The target is Ribbon-helix-helix protein CopG domain-containing protein.

Target sequence: MKKIIDNRRYDTDTAKEIGCDGYSNRSDFGFWQETLYQKRTGEFFLHGEGGPSSKYAKTVGQNEWTGGEKIIPLSFENARDWAEKHLEADEYEAVFGPVEEDDSKRLISLSLSNMAVETLKRLAAESGKSQSEIVTEMILK

Starting minibinder: GEEEKRRILKEMEERYGKIHLIALENGVYLVEAENGYLVWATRLNRLVIFDTFEEAEKRFEKFLEKLQ

The predicted pose of the binder on its target:
């Protein structure tokens, strides 16, 4: 399925399939399937489809329904929430990283502008905190 | 097949209560439920609900004609 939404292209043929969840099969009027995709830009979207008794149903009259399909752009947060509900742990962690059960620390490497680095040094010196503590507090606020 | 038919009828029963299959032809189901009649056309992806048998039977025949 290919769609333009808010000047952004969504294409299930070129996006990376992250995982899917569903119910039953296409012969069932309650059938539904959702697939999480990630664009090459890093943006997430769902492709959803289902039968005439699903959330993807379309009305064609007062007492008549058809099945339907939809592209749903997702924020990072909504994509993560969907993956948590619908995917296995390994599928989730392959995209969103390992789940941290406590406030443990990990090393990362970043390239920052010279101005950002000098500001970080000043803030650390003024507060008596480490550069890592300053960054952690800024990100988690 | 028979497995598909069984799954479809089970889904109808879960959603609409006790059901009775009246007719099945070319993937079109005509079903009596406690509060009405259902016509499910699997190949058209269409579900229609009526209060009366006569309305449901008429639609069942229309769907079969469309699938010829």
């Amino acid at each position: 399925m290919k769609k333009i939404i808010d000047n952004r292209r969504y294409d299930t043929d070129t996006a990376k399939e992250i995982g899917c969840d569903g119910y039953s099969n296409r012969s069932d009027f309650g059938f539904w399937q959702e697939t999480l995709y990630q664009k090459r830009t890093g943006e997430f979207f769902l492709h959803g489809e289902g039968g005439p008794s699903s959330k993807y149903a379309k009305t064609v009259g007062q007492n008549e329904w058809t099945g339907g399909e939809k592209i749903i752009p997702l924020s990072f947060e909504n994509a993560r929430d969907w993956a948590e509900k619908h995917l296995e742990a390994d599928e989730y962690e392959a995209v969103f990283g390992p789940v941290e059960e406590d406030d443990s620390k990990r090393l990362i490497s970043l390239s920052l502008s010279n101005m950002a680095v000098e500001t970080l040094k000043r803030l650390a010196a003024e507060s008596g905190k480490s550069q890592s503590e300053i960054v952690t507090e800024m990100i988690l606020k | 097949g028979e497995e598909e038919k069984r799954r479809i009828l089970k889904e109808m029963e879960e959603r609409y209560g006790k059901i009775h299959l009246i007719a099945l032809e070319n993937g079109v189901y005509l079903v009596e439920a406690e509060n009405g009649y259902l016509v499910w056309a699997t190949r058209l992806n269409r579900l229609v609900i009526f209060d009366t048998f006569e309305e449901a039977e008429k639609r069942f025949e229309k769907f079969l004609e469309k699938l010829q």

All structures and binding effects here are computed estimates that still need confirming by experiment.

## Round 1: M12Y+L47R

If M12Y+L47R were the only difference from the starting design, would binding stay the same? No, it is predicted to fall sharply. Binder Met12 rests on target Phe29, and binder Leu47 on target Pro52. The variant has no reliable placement, but arginine's charge probably suits this nonpolar patch poorly.

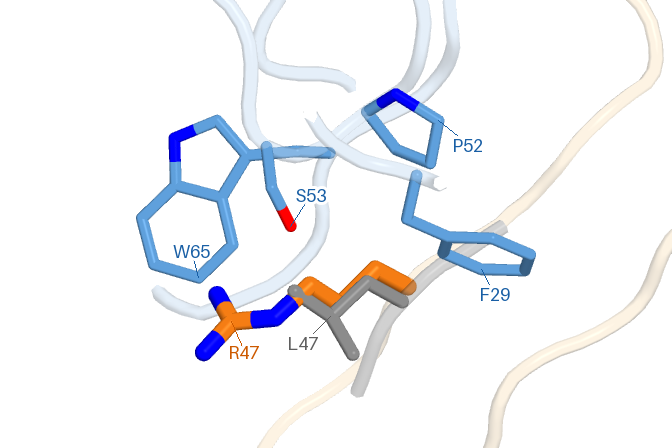
L47R, with the old side chain gray, the new one orange, and target Phe29, Pro52, Ser53 and Trp65 blue. Only one of the repeated predictions is pictured each time, with dashes for its possible hydrogen bonds; some don't hold up in repeat predictions, and the text doesn't count them.

## Round 2: R46S+R59K

Does R46S+R59K hurt binding? Yes, predicted binding weakens. Both binder arginines form salt bridges with target Glu64. The new contacts are uncertain, but serine lacks the charge and lysine has less reach, so either swap could be responsible.

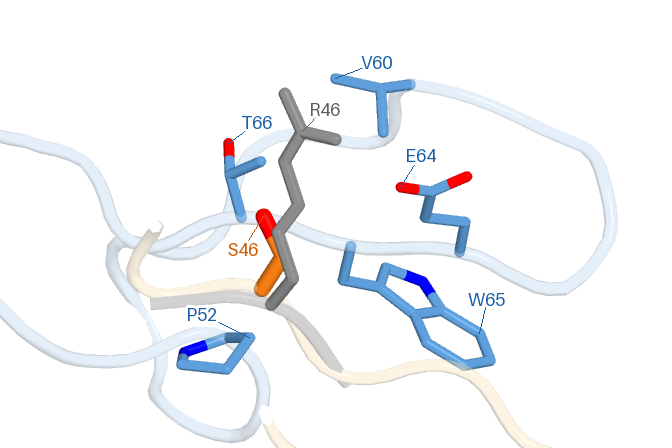
R46S beside target Val60, Glu64 and Thr66.

## Round 3: R15Y+L47V

Can anyone tell me whether R15Y+L47V improves affinity? No, computed affinity drops. Binder Arg15 lies against target Phe29 and hydrogen-bonds to target Ser53. Tyrosine may miss those bonds, and the shorter valine may not reach target Pro52, though no dependable structure confirms either.

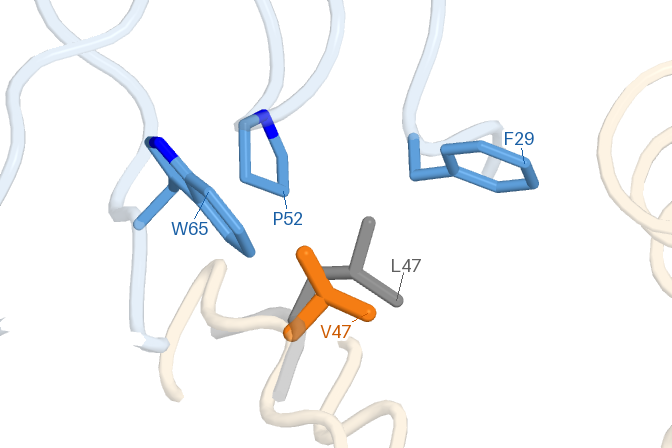
L47V with target Phe29, Pro52 and Trp65.

## Round 4: E11D+L47F

Can I order E11D+L47F without worrying about losing binding? Yes, binding is expected to improve, and this becomes the working design. Where leucine's side chain met only target Pro52, binder Phe47 also reaches target Phe29 and Trp65, plausibly filling an aromatic pocket. Binder Asp11 keeps the hydrogen bond to target Tyr23 and leans on that ring instead of Phe29, so it may contribute too.

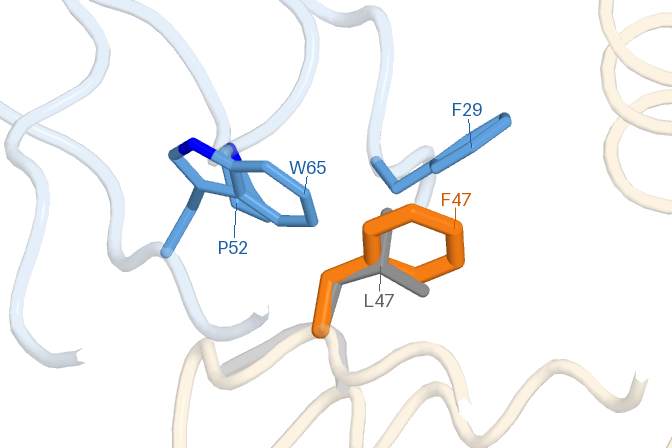
L47F with target Phe29, Pro52 and Trp65.

## Round 5: E4K+F47M

Relative to the working design, is E4K+F47M tighter or looser? Looser, by prediction. Binder Met47 keeps the ring's partners and adds target Ser53, yet binder Trp40 loses its hydrogen bond to target Ser27 and its contact with Pro52. Binder Lys4 still bonds to Ser27 but no longer nestles against it. Flexible methionine may support its neighbours less well than a ring.

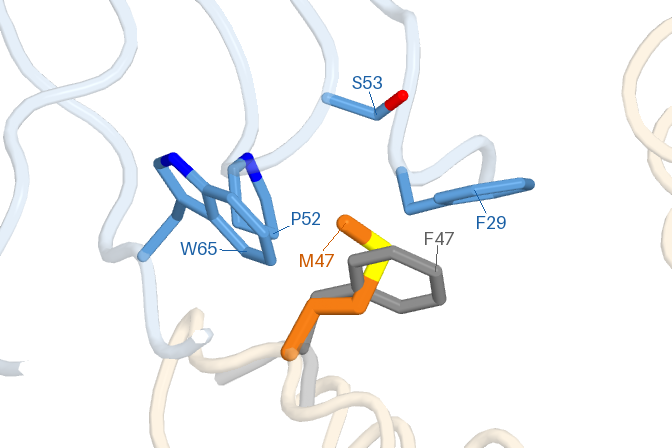
F47M among target Phe29, Pro52, Ser53 and Trp65.

## Round 6: G1S+N45S

Suppose G1S+N45S were present: would this be a poorer binder? Yes, it is modelled as poorer. Binder Gly1 has no lasting target contact, and binder Asn45 bonds to target Thr66 through its backbone, which serine shares. These contacts leave the loss unexplained.

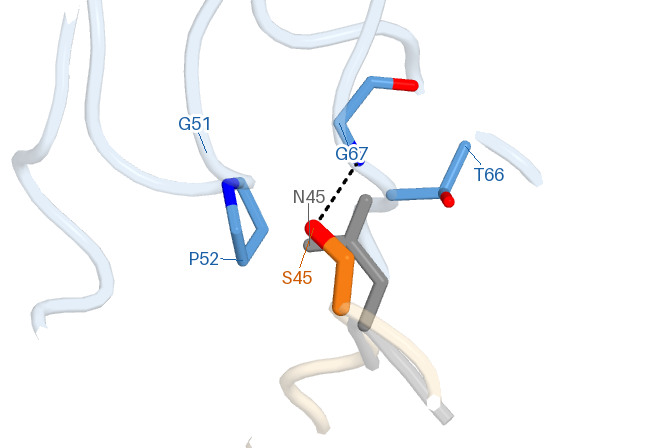
N45S near target Thr66 and Gly67.

## Round 7: I49L+F63Y

If only I49L+F63Y changed, would binding hold? No, predicted binding falls steeply. Binder Ile49 pairs backbones with target Asn63 and rests on Trp65, while binder Phe63 only grazes target Glu64. No clear complex emerges; leucine's weaker preference for strands might loosen the pairing.

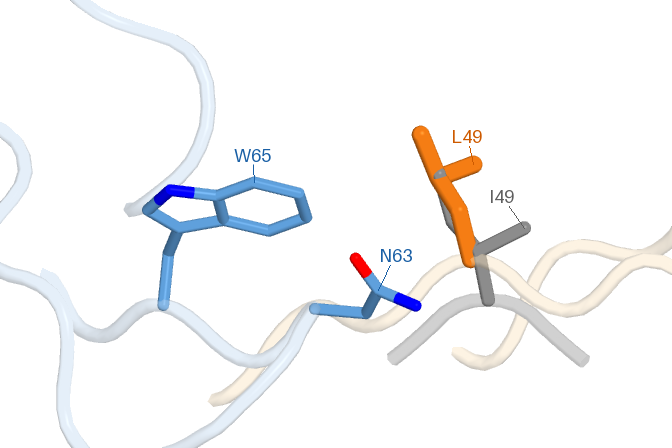
I49L beside target Asn63 and Trp65.

## Round 8: Y16R+V48I

Does Y16R+V48I hurt binding? Yes, badly, according to the prediction. Binder Tyr16 touches target Phe29, and binder Val48 touches target Glu64. The new arrangement is unresolved, but a charge replacing a ring, or extra bulk on the strand, could spoil the fit.

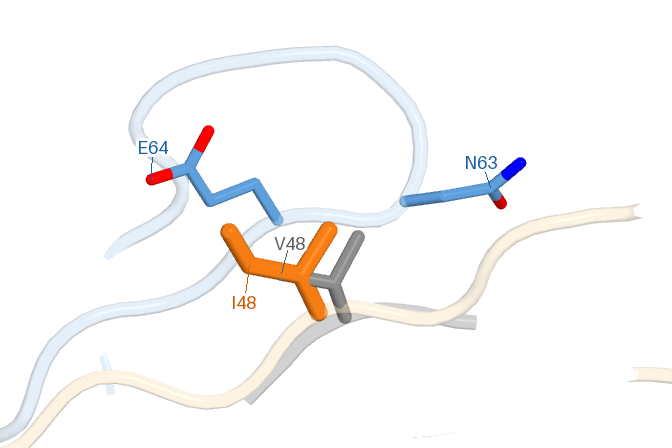
V48I beside target Asn63 and Glu64.

## Round 9: R15I+F47W

Would you say R15I+F47W improves affinity? No, computed affinity plunges, and the binder finds no convincing position. Isoleucine cannot make binder Arg15's hydrogen bonds to target Ser53, and tryptophan may be too large for the space binder Phe47 fills.

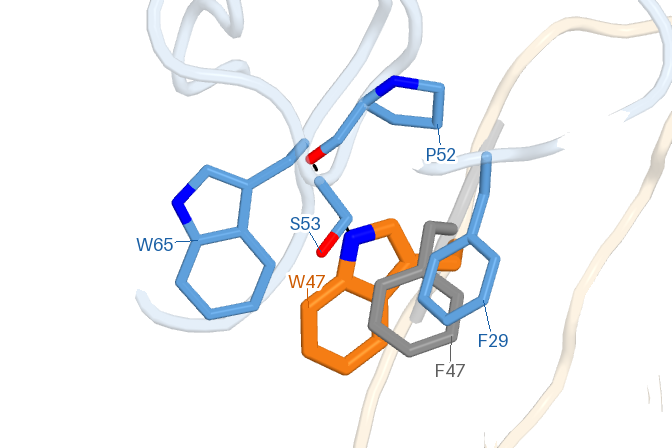
F47W among target Phe29, Pro52, Ser53 and Trp65.

## Round 10: R7M+R59A

Can I safely order R7M+R59A? No, expect a large loss of binding. Binder Arg7 hydrogen-bonds to target Ser24, and binder Arg59 pairs with target Glu64. The variant's contacts are unknown, but removing positive charges plausibly weakens attraction to this site's acidic residues.

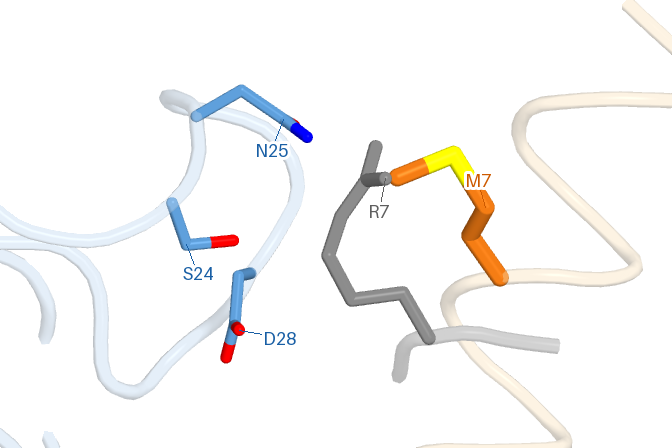
R7M near target Ser24, Asn25 and Asp28.

## Round 11: F47H+F63L

Is F47H+F63L tighter or looser than the working design? It is predicted to be much looser, with no trustworthy structure. Histidine is smaller and more polar than phenylalanine, probably a poor match for the target's nonpolar rings, though binder Leu63 may share the blame.

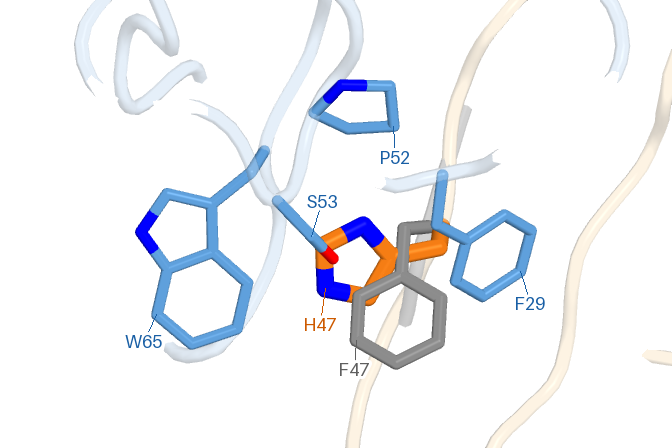
F47H among target Phe29, Pro52, Ser53 and Trp65.

## Round 12: D11R+W40I

Suppose we make D11R+W40I: is the binder poorer? Yes, far poorer in the prediction. Binder Asp11 bonds to target Tyr23, while binder Trp40 spans target Ser27, Asp28, Phe29 and Pro52. Lacking a settled complex, we can only infer that isoleucine covers too little or arginine disrupts the bond.

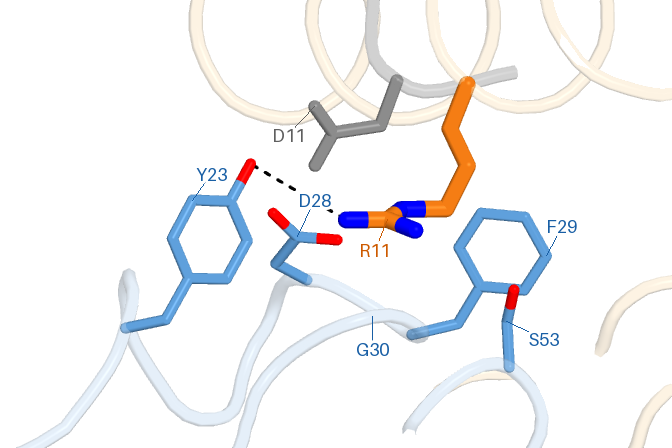
D11R near target Tyr23, Asp28 and Phe29.

## Round 13: T42Q+N45L

With T42Q+N45L as the only difference, would binding be unchanged? No, modelled binding decreases. Binder Gln42 settles against target Ser27, which threonine merely brushed, and binder Leu45 keeps the backbone bond to target Thr66. The contacts offer no reason for the decline.

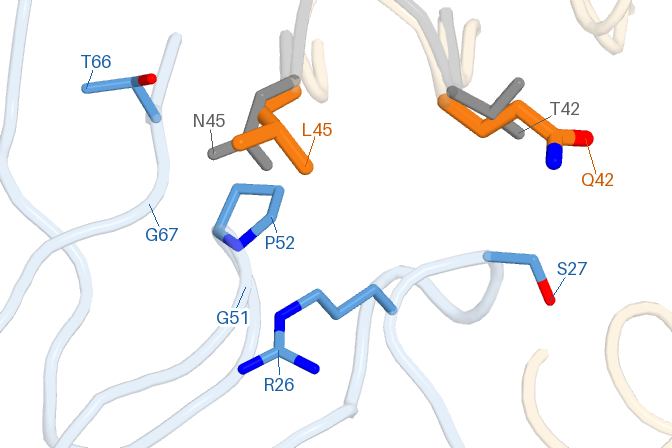
T42Q+N45L with target Ser27, Thr66 and Gly67.

## Round 14: R7H+R15Y

Does R7H+R15Y harm binding? Yes, the predicted harm is severe. These binder arginines hydrogen-bond to target Ser24 and Ser53, respectively. Stiffer rings may be unable to follow, although their positions remain uncertain.

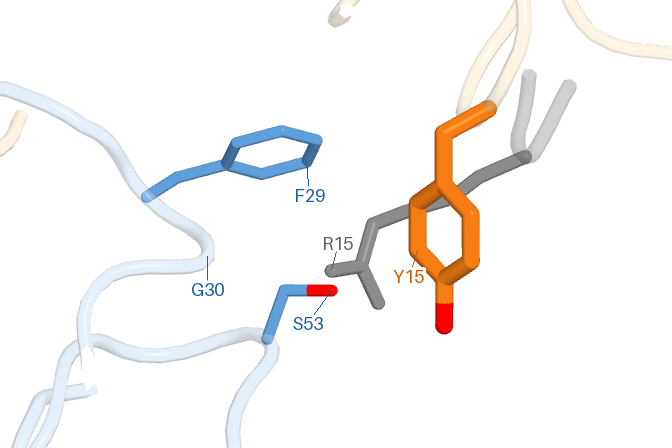
R15Y, laid onto the earlier design's pose, with target Phe29, Gly30 and Ser53.

## Round 15: E4Q+W40F

Could you tell me whether E4Q+W40F improves affinity? Yes, computed affinity rises, and both swaps join the working design. Binder Gln4 hydrogen-bonds to target Asp28 instead of Ser27. Binder Phe40 also gives up Ser27 but still covers target Asp28, Phe29 and Pro52. Binder Ile8 and Asp11 now reach Phe29, and Asp11's charge no longer sits close to Asp28. Less repulsion and snugger packing may both help.

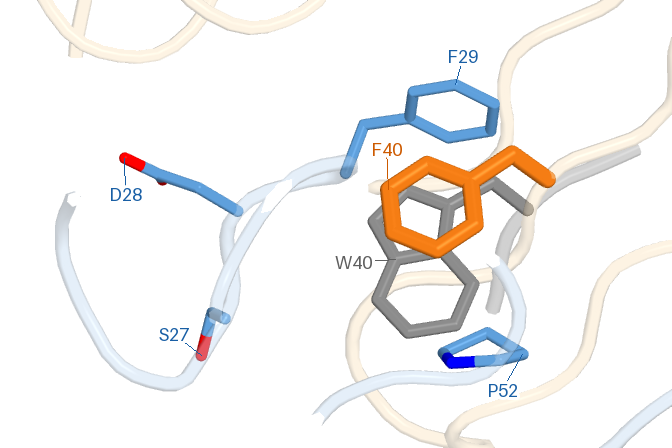
W40F with target Ser27, Asp28, Phe29 and Pro52.

## Round 16: F40W+N45S

Can I order F40W+N45S without risking binding? No, a steep drop is predicted. Binder Trp40 regains its hydrogen bond to target Ser27's backbone, and binder Ser45 adds one to target Gly67. The contacts do not explain the drop, a reminder that extra hydrogen bonds guarantee nothing.

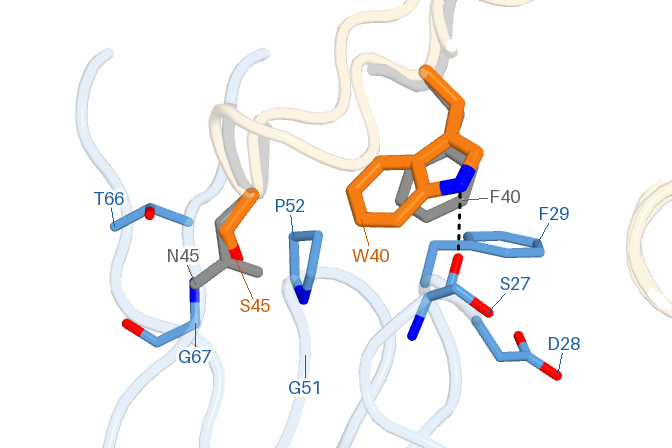
F40W+N45S with target Ser27, Phe29, Thr66 and Gly67.

## Round 17: A23G+F63W

Against the working design, is A23G+F63W tighter or looser? Tighter, by prediction, so both swaps stay. Binder position 23 has no persistent target contact either way, and binder Trp63 only skims target Glu64, as phenylalanine did. Binder Arg46 trades packing against Glu64 for target Thr66 while keeping its salt bridge. The cause is unclear, perhaps an adjustment within the binder's fold.

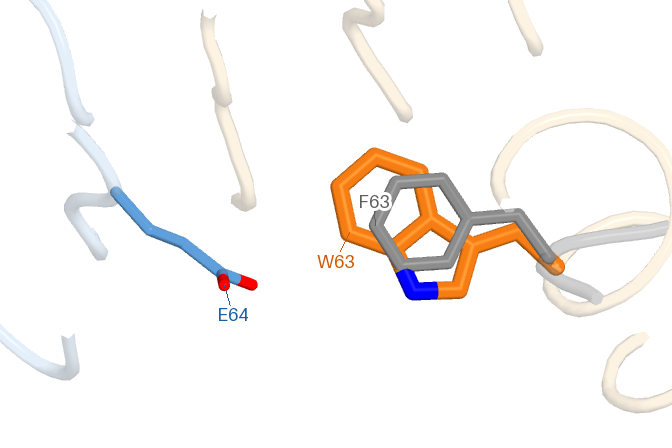
F63W near target Glu64.

## What does this target want?

The best design carries E4Q+E11D+A23G+W40F+L47F+F63W and is predicted to bind far better than the start.

Final sequence: GEEQKRRILKDMEERYGKIHLIGLENGVYLVEAENGYLVFATRLNRFVIFDTFEEAEKRFEKWLEKLQ

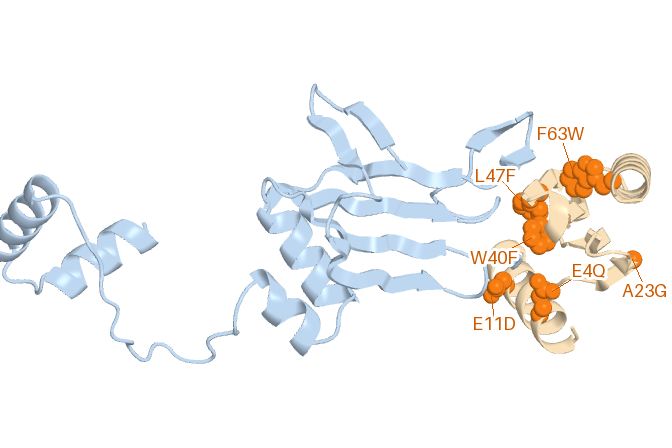
The final complex, with the target pale blue, the binder pale orange and side chains changed from the start as orange spheres.

Because swaps always come in pairs here, preferences at single positions are inferences. The predictions favor phenylalanine at binder positions 40 and 47, both covering target Phe29 and Pro52, with binder Ile8, Met12 and Tyr16 also gathered around Phe29. They favor a binder strand whose Asn45, Phe47 and Ile49 pair backbones with target Gly67, Trp65 and Asn63.

Around that core, they favor binder Arg46 and Arg59 facing target Glu64, neutral Gln4 and positive Arg7 facing target Asp28, Asp11 at target Tyr23, and Arg15 at target Ser53. They argue against removing those arginines, replacing binder Asn45, Val48 or Ile49, or giving position 47 a small, flexible, polar or oversized side chain.